An acidic protein surface with an exposed phenylalanine poses a double problem: a binder must shelter the greasy ring from water while leaving nearby carboxylates solvated or paired with polar partners. This is the situation on elongation factor 1-beta from Aeropyrum pernix, and the binder here is a nanobody.

Target sequence: MARVAVVVKVYPDDVSIDPKTLAERIKSKLPSGYEVLAEGEEPIAFGLKALKLVIAMNEDTEGGTEEVEQLLKNIEGVQEVEVENVSRMQ

Starting nanobody: QLQLVETGGGLVKPGGSLRLSCVVSGFTSGYYLDAWVRQAPGKELEWVSSIFSSRRKGYYEDSVKGRFTISTDNAKNTLYLQMSSLKPEDTAVYYCARLTFIRGGKFEVITHWGQGTQVTVSS

In silico complex, binder last:
């Protein structure tokens, strides 16, 4: 089954949220078919840090990345989601 | 074209209070993060406080926590910083800023700055 790696930047809705806490929340709520392969953080401004994730999903997922974007936006503590890159996994 | 204008700065004695205002003109769609940032003479910019448009909870740098309160009045499109128990080390130019998340053909994060208001805490 072919998969794609989706690089996303997740902006929290709370300046004090530890990106690691947000990452664990996301991992616990992503349905089967999505796998977090890597996580990191990026300072933005004004005390805000973004969480960076690499998420594997099936290449033929209906709607492309739209489903995972909505799943992430609906998770408590998530303000916005930015898809930075989509790459086929070999 | 978003414009931010700070007012309310001035000279105050230690232990005193001031309220800074930041009037925002122009339209911001979606969510944004409002902030106060200060620069003391000869020092770097220092983040003071932030508040998201979607939440009414303020966040503070440790040295001002419990003394400063950030708030908004959405009807007036105005951001406030209520400062109390002021100390000489609070002397600085205070700037307001708005961080916006823009969805167009490309996702962007853009910061708009005010021009600053001077706060001087001195005996």
């Amino acid at each position: 089954m072919a998969r794609v790696a989706v690089v996303v930047k997740v902006y929290p809705d709370d300046v004090s949220i530890d990106p690691k806490t947000l990452a664990e929340r996301i991992k616990s709520k992503l349905p089967s078919g999505y796998e977090v392969l890597a996580e990191g953080e990026e300072p933005i401004a004004f005390g805000l840090k973004a969480l960076k994730l690499v998420i594997a999903m099936n290449e033929d997922t209906e709607g492309g990345t739209e489903e995972v974007e909505q799943l992430l936006k609906n998770i408590e503590g998530v303000q916005e989601v930015e898809v930075e890159n989509v790459s086929r996994m070999q | 074209q978003l414009q931010l204008v700070e007012t309310g700065g001035g000279l105050v004695k230690p232990g005193g209070s001031l309220r800074l205002s930041c009037v925002v003109s122009g339209f911001t769609s979606g969510y944004y993060l409002d902030a106060w940032v200060r620069q003391a003479p000869g020092k770097e910019l220092e983040w003071v406080s932030s508040i998201f448009s979607s939440r009414r909870k303020g966040y503070y740098e440790d040295s001002v926590k419990g003394r400063f309160t950030i708030s908004t009045d959405n009807a007036k499109n105005t951001l406030y910083l209520q400062m109390s128990s002021l100390k000489p080390e609070d002397t600085a130019v205070y700037y307001c800023a708005r961080l916006t998340f823009i969805r167009g053909g490309k996702f962007e994060v853009i910061t708009h700055w005010g021009q600053g208001t001077q706060v001087t805490v001195s005996s």

All structures and effects on binding described here come from computational prediction, not from laboratory measurement. Numbering runs sequentially along each chain and follows no antibody scheme.

At the start, binder residues Leu33, Ala35, Val37, Trp47, Ala97, Leu99, Thr111 and Trp113 surround the target's Phe46. The binder's CDR2 loop meets the target loop from Asp13 to Ser16, while CDR3 lies across target strand residues Tyr11, Glu80 and Glu82. Each round makes substitutions in the current lead, the best design so far.

What happens with valine in place of Ala35, methionine in place of Ala97 and phenylalanine in place of Arg103? Both alanines touch target Phe46, and Arg103 bonds to target Glu80 and the Val81 backbone. Predicted affinity falls, so the starting design stays. No reliable pose emerges, which leaves crowding around Phe46 and a lost salt bridge as possibilities only.

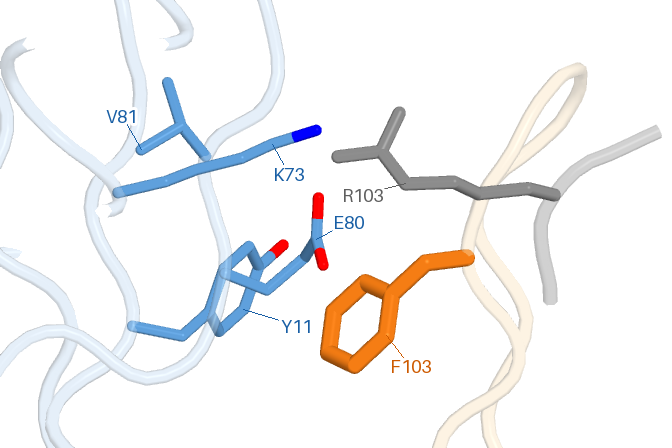
Phenylalanine (new, orange) in place of Arg103 (old, gray), with target Tyr11, Lys73, Glu80 and Val81 in blue. These views use one predicted model apiece and draw its polar contacts as dashes; the description keeps to bonds found in a majority of the models.

How does the design fare with phenylalanine in place of Tyr31, methionine in place of Phe52 and isoleucine in place of Phe107? On the target, Tyr31 touches Gln79, Phe52 covers Asp13 to Val15 and Leu48, and Phe107 meets Tyr11 and Glu82. It is predicted to bind slightly better and becomes the current lead. Phe31 and Ile107 both reach target Glu80, and the Ile107 backbone hydrogen-bonds to Glu82, while Met52 keeps Asp13 and Val15. A closer fit along the strands may outweigh the thinner loop contact.

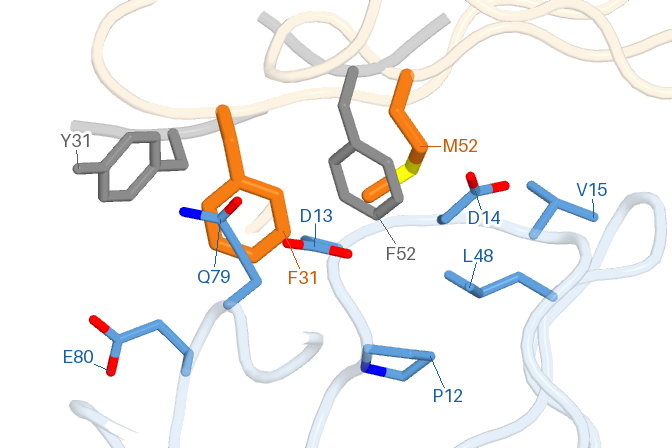
Methionine in place of Phe52 and phenylalanine in place of Tyr31, with target Asp13, Val15, Gln79 and Glu80.

What follows from lysine in place of Arg103, glutamine in place of Glu108 and arginine in place of Val109, all in CDR3? Arg103 pairs with target Glu80, Glu108 has no regular partner, and Val109 grazes target Tyr11 and Ile44. Predicted affinity rises sharply, and all three are carried forward. Lys103 keeps the Glu80 salt bridge, while Arg109 lies against Ile44 and pairs with target Glu42, despite the target's Lys9 nearby. A more positive loop plausibly suits this acidic surface, though no single substitution can be credited.

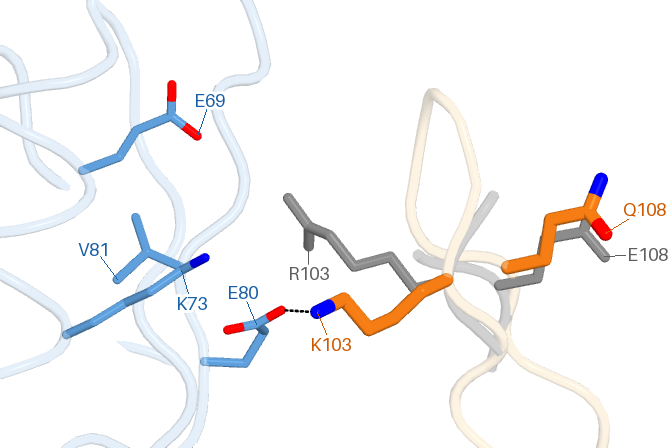
Lysine in place of Arg103 and glutamine in place of Glu108, with target Glu69, Lys73, Glu80 and Val81.

What about glycine in place of Ser54, histidine in place of Lys57 and glycine in place of Lys106? Ser54 hydrogen-bonds to target Gln79 and the Asp13 backbone, Lys57 makes no lasting contact, and Lys106 bonds to the target's Glu84 backbone. Predicted binding is about the same, and the current lead stays. Those hydrogen bonds vanish, as does binder Arg55's salt bridge to Asp13, perhaps because water serves nearly as well there.

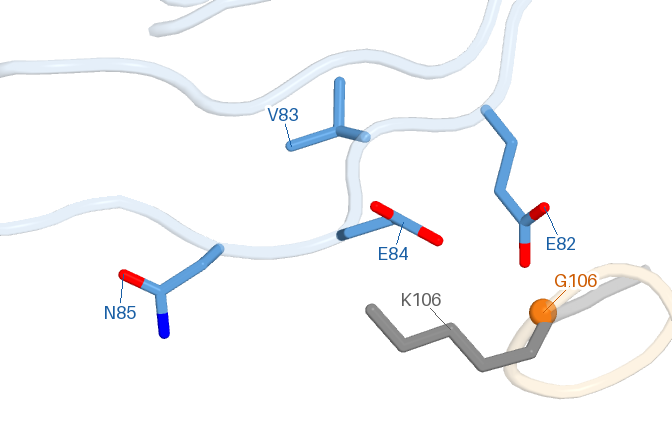
Glycine in place of Lys106, with target Glu82 to Asn85.

Does the answer change when glycine in place of Ser54 and glycine in place of Lys106 come with threonine in place of Arg56? Unlike the two hydrogen-bonding residues, Arg56 in CDR2 has no regular target partner. Predicted affinity again holds level, and nothing is kept. Thr56 stays free and Gly106 only brushes target Glu82, suggesting that the removed side chains contribute little on balance.

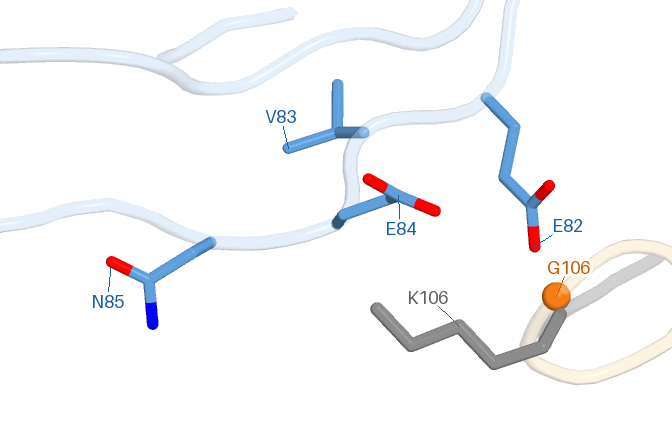
Target Glu82, Val83, Glu84 and Asn85 shown with glycine in place of Lys106.

What comes of glycine in place of Ser54, arginine in place of Lys103 and glutamate in place of Arg109? Ser54 bonds to target Asp13 and Gln79, while Lys103 and Arg109 pair with target Glu80 and Glu42 respectively. The combination is expected to reduce affinity and is set aside. Glu109 finds target Lys9 and Tyr11, but Arg103 has no stable contact. A local salt bridge may not repay making CDR3 more negative.

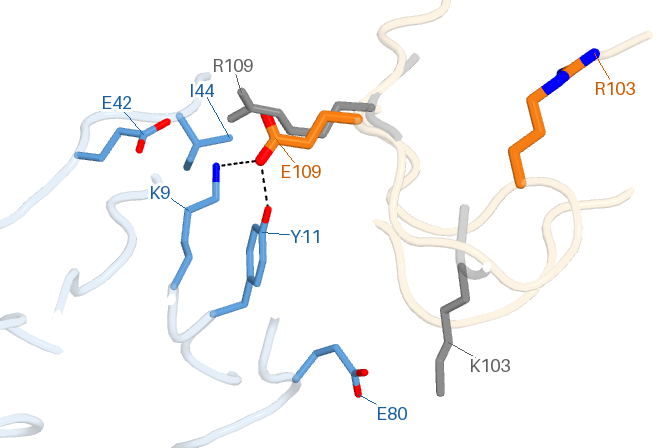
Glutamate in place of Arg109 and arginine in place of Lys103, with target Lys9, Tyr11, Glu42 and Glu80.

And what of glycine in place of Ser54, glycine in place of Lys106 and glutamate in place of Arg109? The old side chains reach target Asp13 and Gln79, the Glu84 backbone, and Glu42 and Ile44, respectively. Predicted binding is much weaker, so the current lead stands. The nanobody sits differently, with the Gly106 backbone bonded to Glu42 and Glu109 unpartnered. Since both glycines are tolerated in earlier rounds, the charge reversal is the likeliest cause.

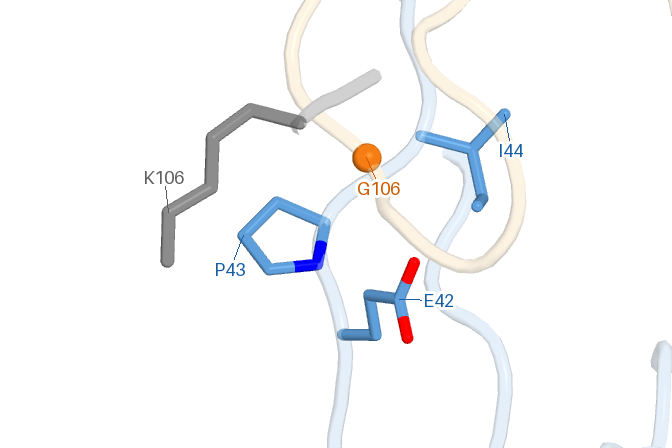
Glycine in place of Lys106, with target Glu42, Pro43 and Ile44 and the old binder overlaid on the new pose.

Where do histidine in place of Lys57, glycine in place of Lys106 and aspartate in place of Thr111 take the design? Lys57 is free, Lys106 bonds to target Glu84, and Thr111 touches target Phe46. This variant is predicted to bind better and becomes the current lead. The new residues hardly touch the target, but binder Lys103 gains a salt bridge to target Glu69 and a bond to the Val81 backbone, while Arg109 loses its pairing with target Glu42. CDR3 may be settling differently. The other two substitutions give no gain alongside Gly54, so Asp111 or the retained Ser54 could matter.

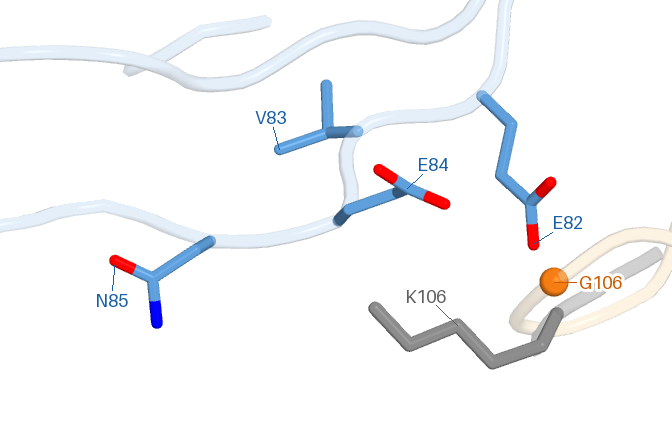
Glycine in place of Lys106, alongside target residues Glu82 through Asn85.

What is the effect of asparagine in place of Asp34, lysine in place of His57 and arginine in place of Lys103? Asp34 has no target partner, His57 grazes target Asp14, and Lys103 bridges target Glu69 and Glu80. Predicted affinity falls, and the set is dropped. Arg103 holds Glu80 but not Glu69, and the other two make no lasting contact. That loss may contribute, as may an effect of Asn34 within the nanobody.

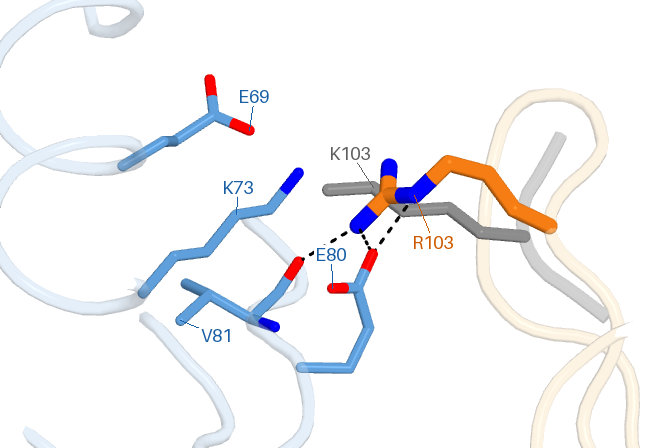
Arginine in place of Lys103, with target Glu69, Lys73, Glu80 and Val81.

How do glycine in place of Ser54, proline in place of Gly106 and lysine in place of Arg109 play out? Ser54 bonds to target Asp13 and Gln79, Gly106 skims target Glu82, and Arg109 now bonds to the target's Ile44 backbone. They are expected to reduce affinity greatly and are not kept. The complex is too uncertain to read, although proline's restricted backbone could distort CDR3.

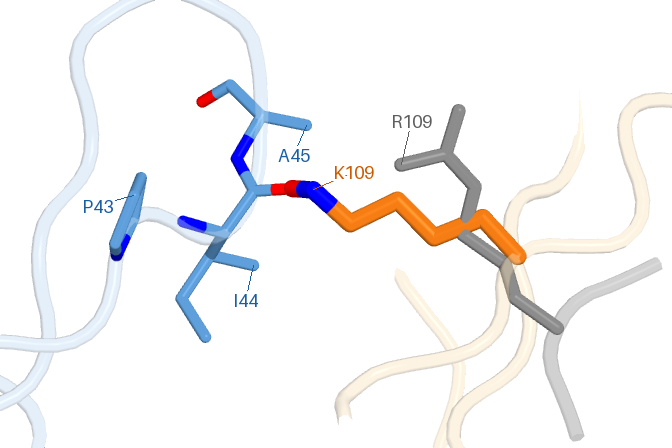
Lysine in place of Arg109, with target Pro43, Ile44 and Ala45 and the old binder overlaid on the new pose.

What results from glycine in place of Ser54, threonine in place of Arg56 and glutamate in place of Ile110? Only Ser54 consistently touches the target, at Asp13 and Gln79. The variant is predicted to bind worse, leaving the current lead in place. None of the new residues engages the target, and binder Lys103 loses target Glu69. The first two are tolerated together earlier, so suspicion falls on Glu110, which adds negative charge to CDR3.

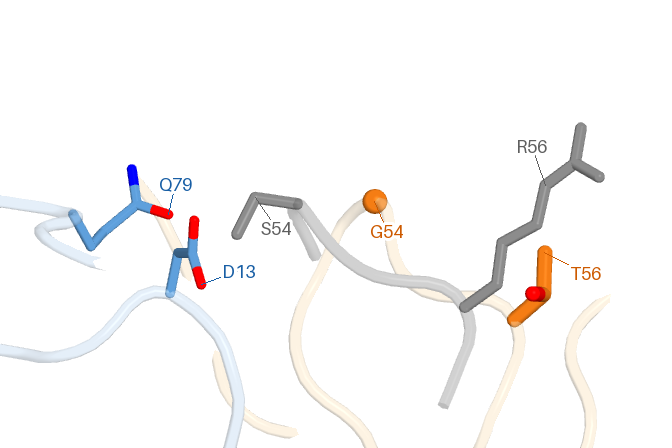
Glycine in place of Ser54 and threonine in place of Arg56, with target Asp13 and Gln79.

How does the interface respond to isoleucine in place of Ser53, serine in place of His57 and glutamate in place of Asp111? Among the old residues, only His57 even brushes the target, at Asp14. Predicted binding is weaker, and none is retained. Ser57 hydrogen-bonds to Asp14, Ile53 grazes target Gln79, and Glu111 skims target Ala45 and Phe46. Binder Lys103 loses target Glu69, but the contacts give no clear explanation.

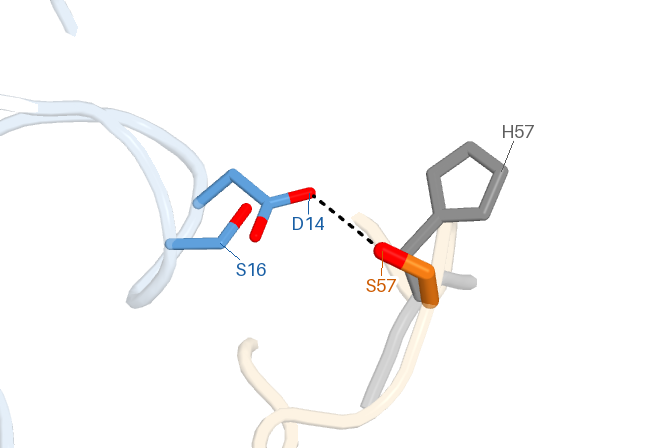
Serine in place of His57, with target Asp14 and Ser16.

What do isoleucine in place of Ala35, tyrosine in place of Ser50 and histidine in place of Lys103 bring? Ala35 touches target Phe46, Ser50 bonds to its backbone, and Lys103 pairs with target Glu69 and Glu80. Predicted affinity falls steeply, and the variant is discarded. No dependable pose is found. Larger side chains could fill the space Phe46 needs, and mostly neutral histidine is a poor partner for carboxylates.

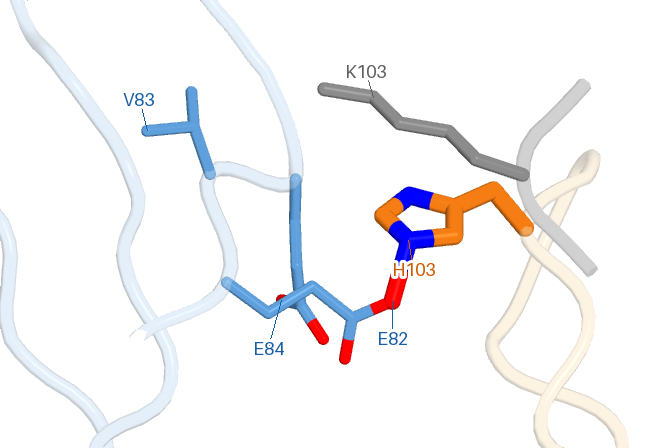
Histidine in place of Lys103, with target Glu82, Val83 and Glu84 and the old binder overlaid on the new pose.

What happens with tyrosine in place of Leu33, histidine in place of Arg55 and asparagine in place of Tyr59? On the target, Leu33 touches Phe46 and Leu48, Arg55 pairs with Asp13, and Tyr59 covers Val15, Ser16 and Gly47. This design is predicted to bind worse and is passed over. Tyr33 and Asn59 bond to the target backbone at Pro12 and Gly47, but Tyr33 leaves Phe46, His55 disengages, and binder Met52 loses much of its packing. The new hydrogen bonds apparently do not cover those losses.

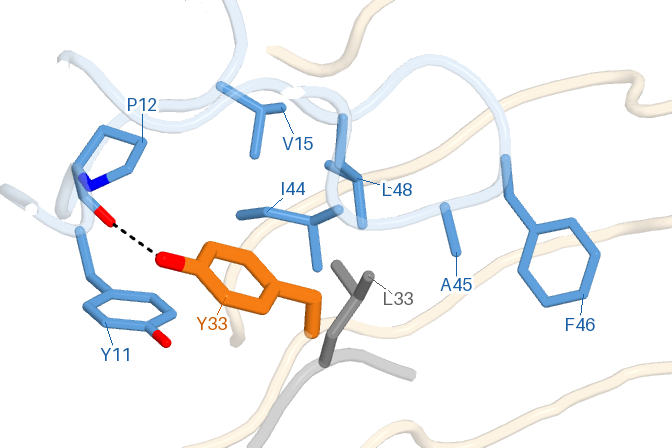
Tyrosine in place of Leu33, with target Pro12, Val15, Phe46 and Leu48.

How about lysine in place of Arg55, serine in place of His57 and arginine in place of Lys103? Their present target partners are Asp13 and Asp14 for Arg55, faintly Asp14 for His57, and Glu69, Glu80 and Val81 for Lys103. Predicted affinity is essentially unchanged, so the current lead remains. Lys55 and Arg103 preserve the salt bridges to Asp13 and Glu80. Either positive residue seems able to serve, and losing Glu69 alone probably does not explain the earlier declines.

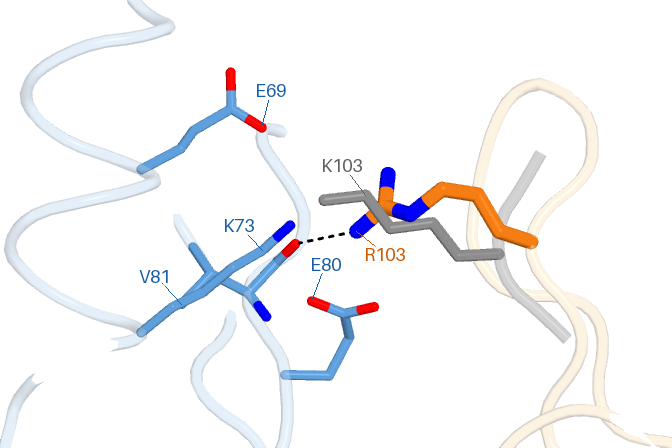
Target Glu69, Lys73, Glu80 and Val81 shown with arginine in place of Lys103.

What follows from glycine in place of Ser54, lysine in place of Arg55 and threonine in place of Gln108? Ser54 and Arg55 both engage target Asp13, while Gln108 is free. Predicted binding stays much as it is, and the set is not adopted. Lys55 keeps the salt bridge, and Gly54 and Thr108 make no lasting contact. Ser54's hydrogen bonds again look dispensable.

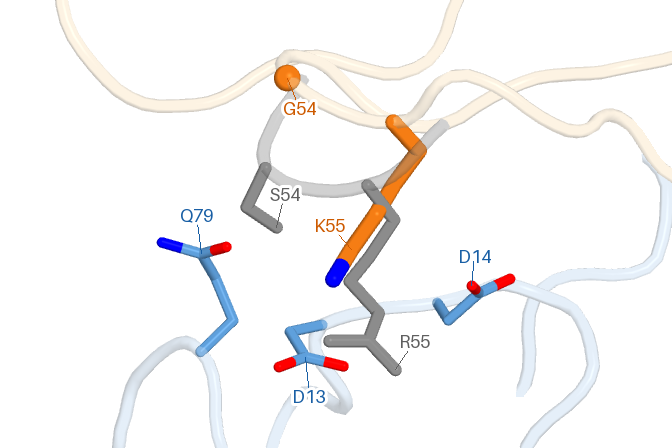
Lysine in place of Arg55 and glycine in place of Ser54, with target Asp13, Asp14 and Gln79.

How does the design fare with lysine in place of Phe31, leucine in place of Tyr59 and asparagine in place of Lys103? Phe31 rests on target Tyr11, Gln79 and Glu80, Tyr59 on target Val15, Ser16 and Gly47, and Lys103 bridges target Glu69 and Glu80. It is predicted to bind far worse and is dropped. Its placement is unreliable, but removing two aromatic surfaces and a paired charge could loosen several patches at once.

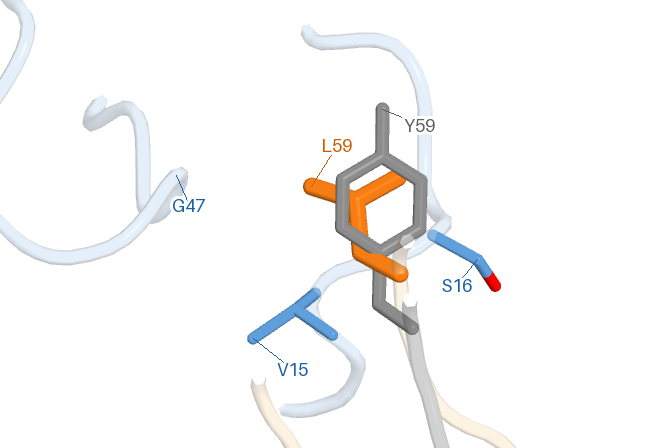
Leucine in place of Tyr59, with target Val15, Ser16 and Gly47.

What comes of serine in place of His57, arginine in place of Lys103 and proline in place of Arg109? His57 grazes target Asp14, Lys103 pairs with target Glu69 and Glu80, and Arg109 bonds to the target's Ile44 backbone. Predicted binding is far weaker, and the current lead holds. There is no trustworthy pose, but the first two substitutions are tolerated alongside Lys55. That points to Pro109, which cannot donate a hydrogen bond and may bend CDR3.

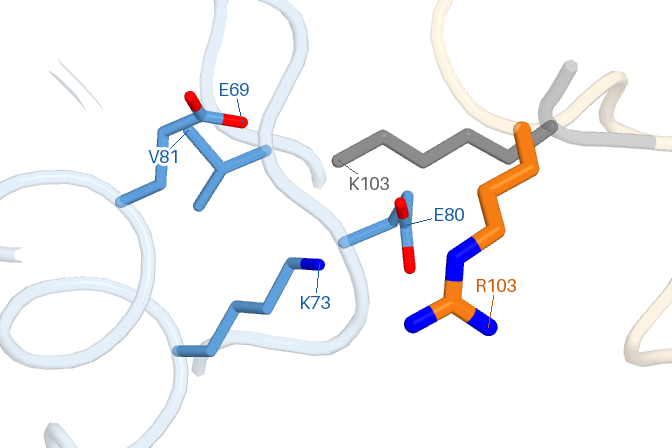
Arginine in place of Lys103, drawn with target Glu69, Lys73, Glu80 and Val81.

The best design overall comes from the eighth round and carries Phe31, Met52, His57, Lys103, Gly106, Ile107, Gln108, Arg109 and Asp111. Together these substitutions are expected to enhance affinity greatly over the start, with moderate confidence in the modelled interface.

Final sequence: QLQLVETGGGLVKPGGSLRLSCVVSGFTSGFYLDAWVRQAPGKELEWVSSIMSSRRHGYYEDSVKGRFTISTDNAKNTLYLQMSSLKPEDTAVYYCARLTFIKGGGIQRIDHWGQGTQVTVSS

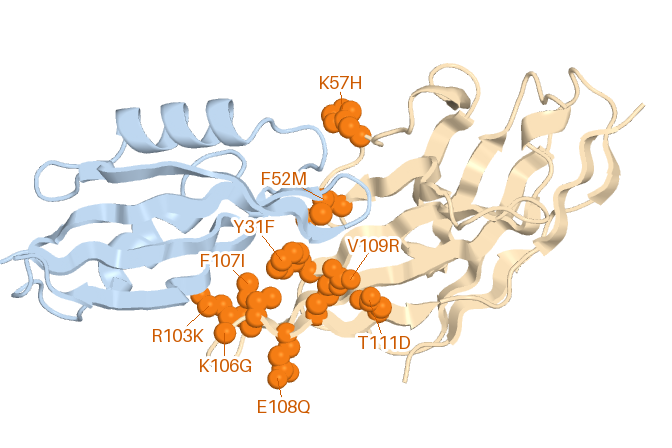
The whole final complex, with the target pale blue, the binder pale orange and side chains that differ from the start as orange spheres.

The predictions favor a roomy hydrophobic pocket for target Phe46, lined by binder Leu33, Ala35, Val37, Trp47, Leu99 and Trp113, with Trp47 and Ser50 bonding to the target backbone. Around it, they favor designs with aromatic residues at binder positions 31 and 59, and nonpolar packing from Met52, Phe101 and Ile107. For the acidic patches, they favor lysine or arginine at position 55, facing target Asp13, and at 103, facing target Glu80, where lysine can also reach Glu69. Arginine at 109 belongs to the set with the largest predicted gain, while positions 54 and 106 tolerate glycine.

The predictions discourage extra bulk at binder positions 33, 35, 50 and 97, uncharged residues at 103, glutamate at 109 or 110, and proline at 106 or 109. Negative charge is not excluded everywhere, as Asp111 shows. Because every round combines substitutions, each of these preferences is an inference from the sets tried.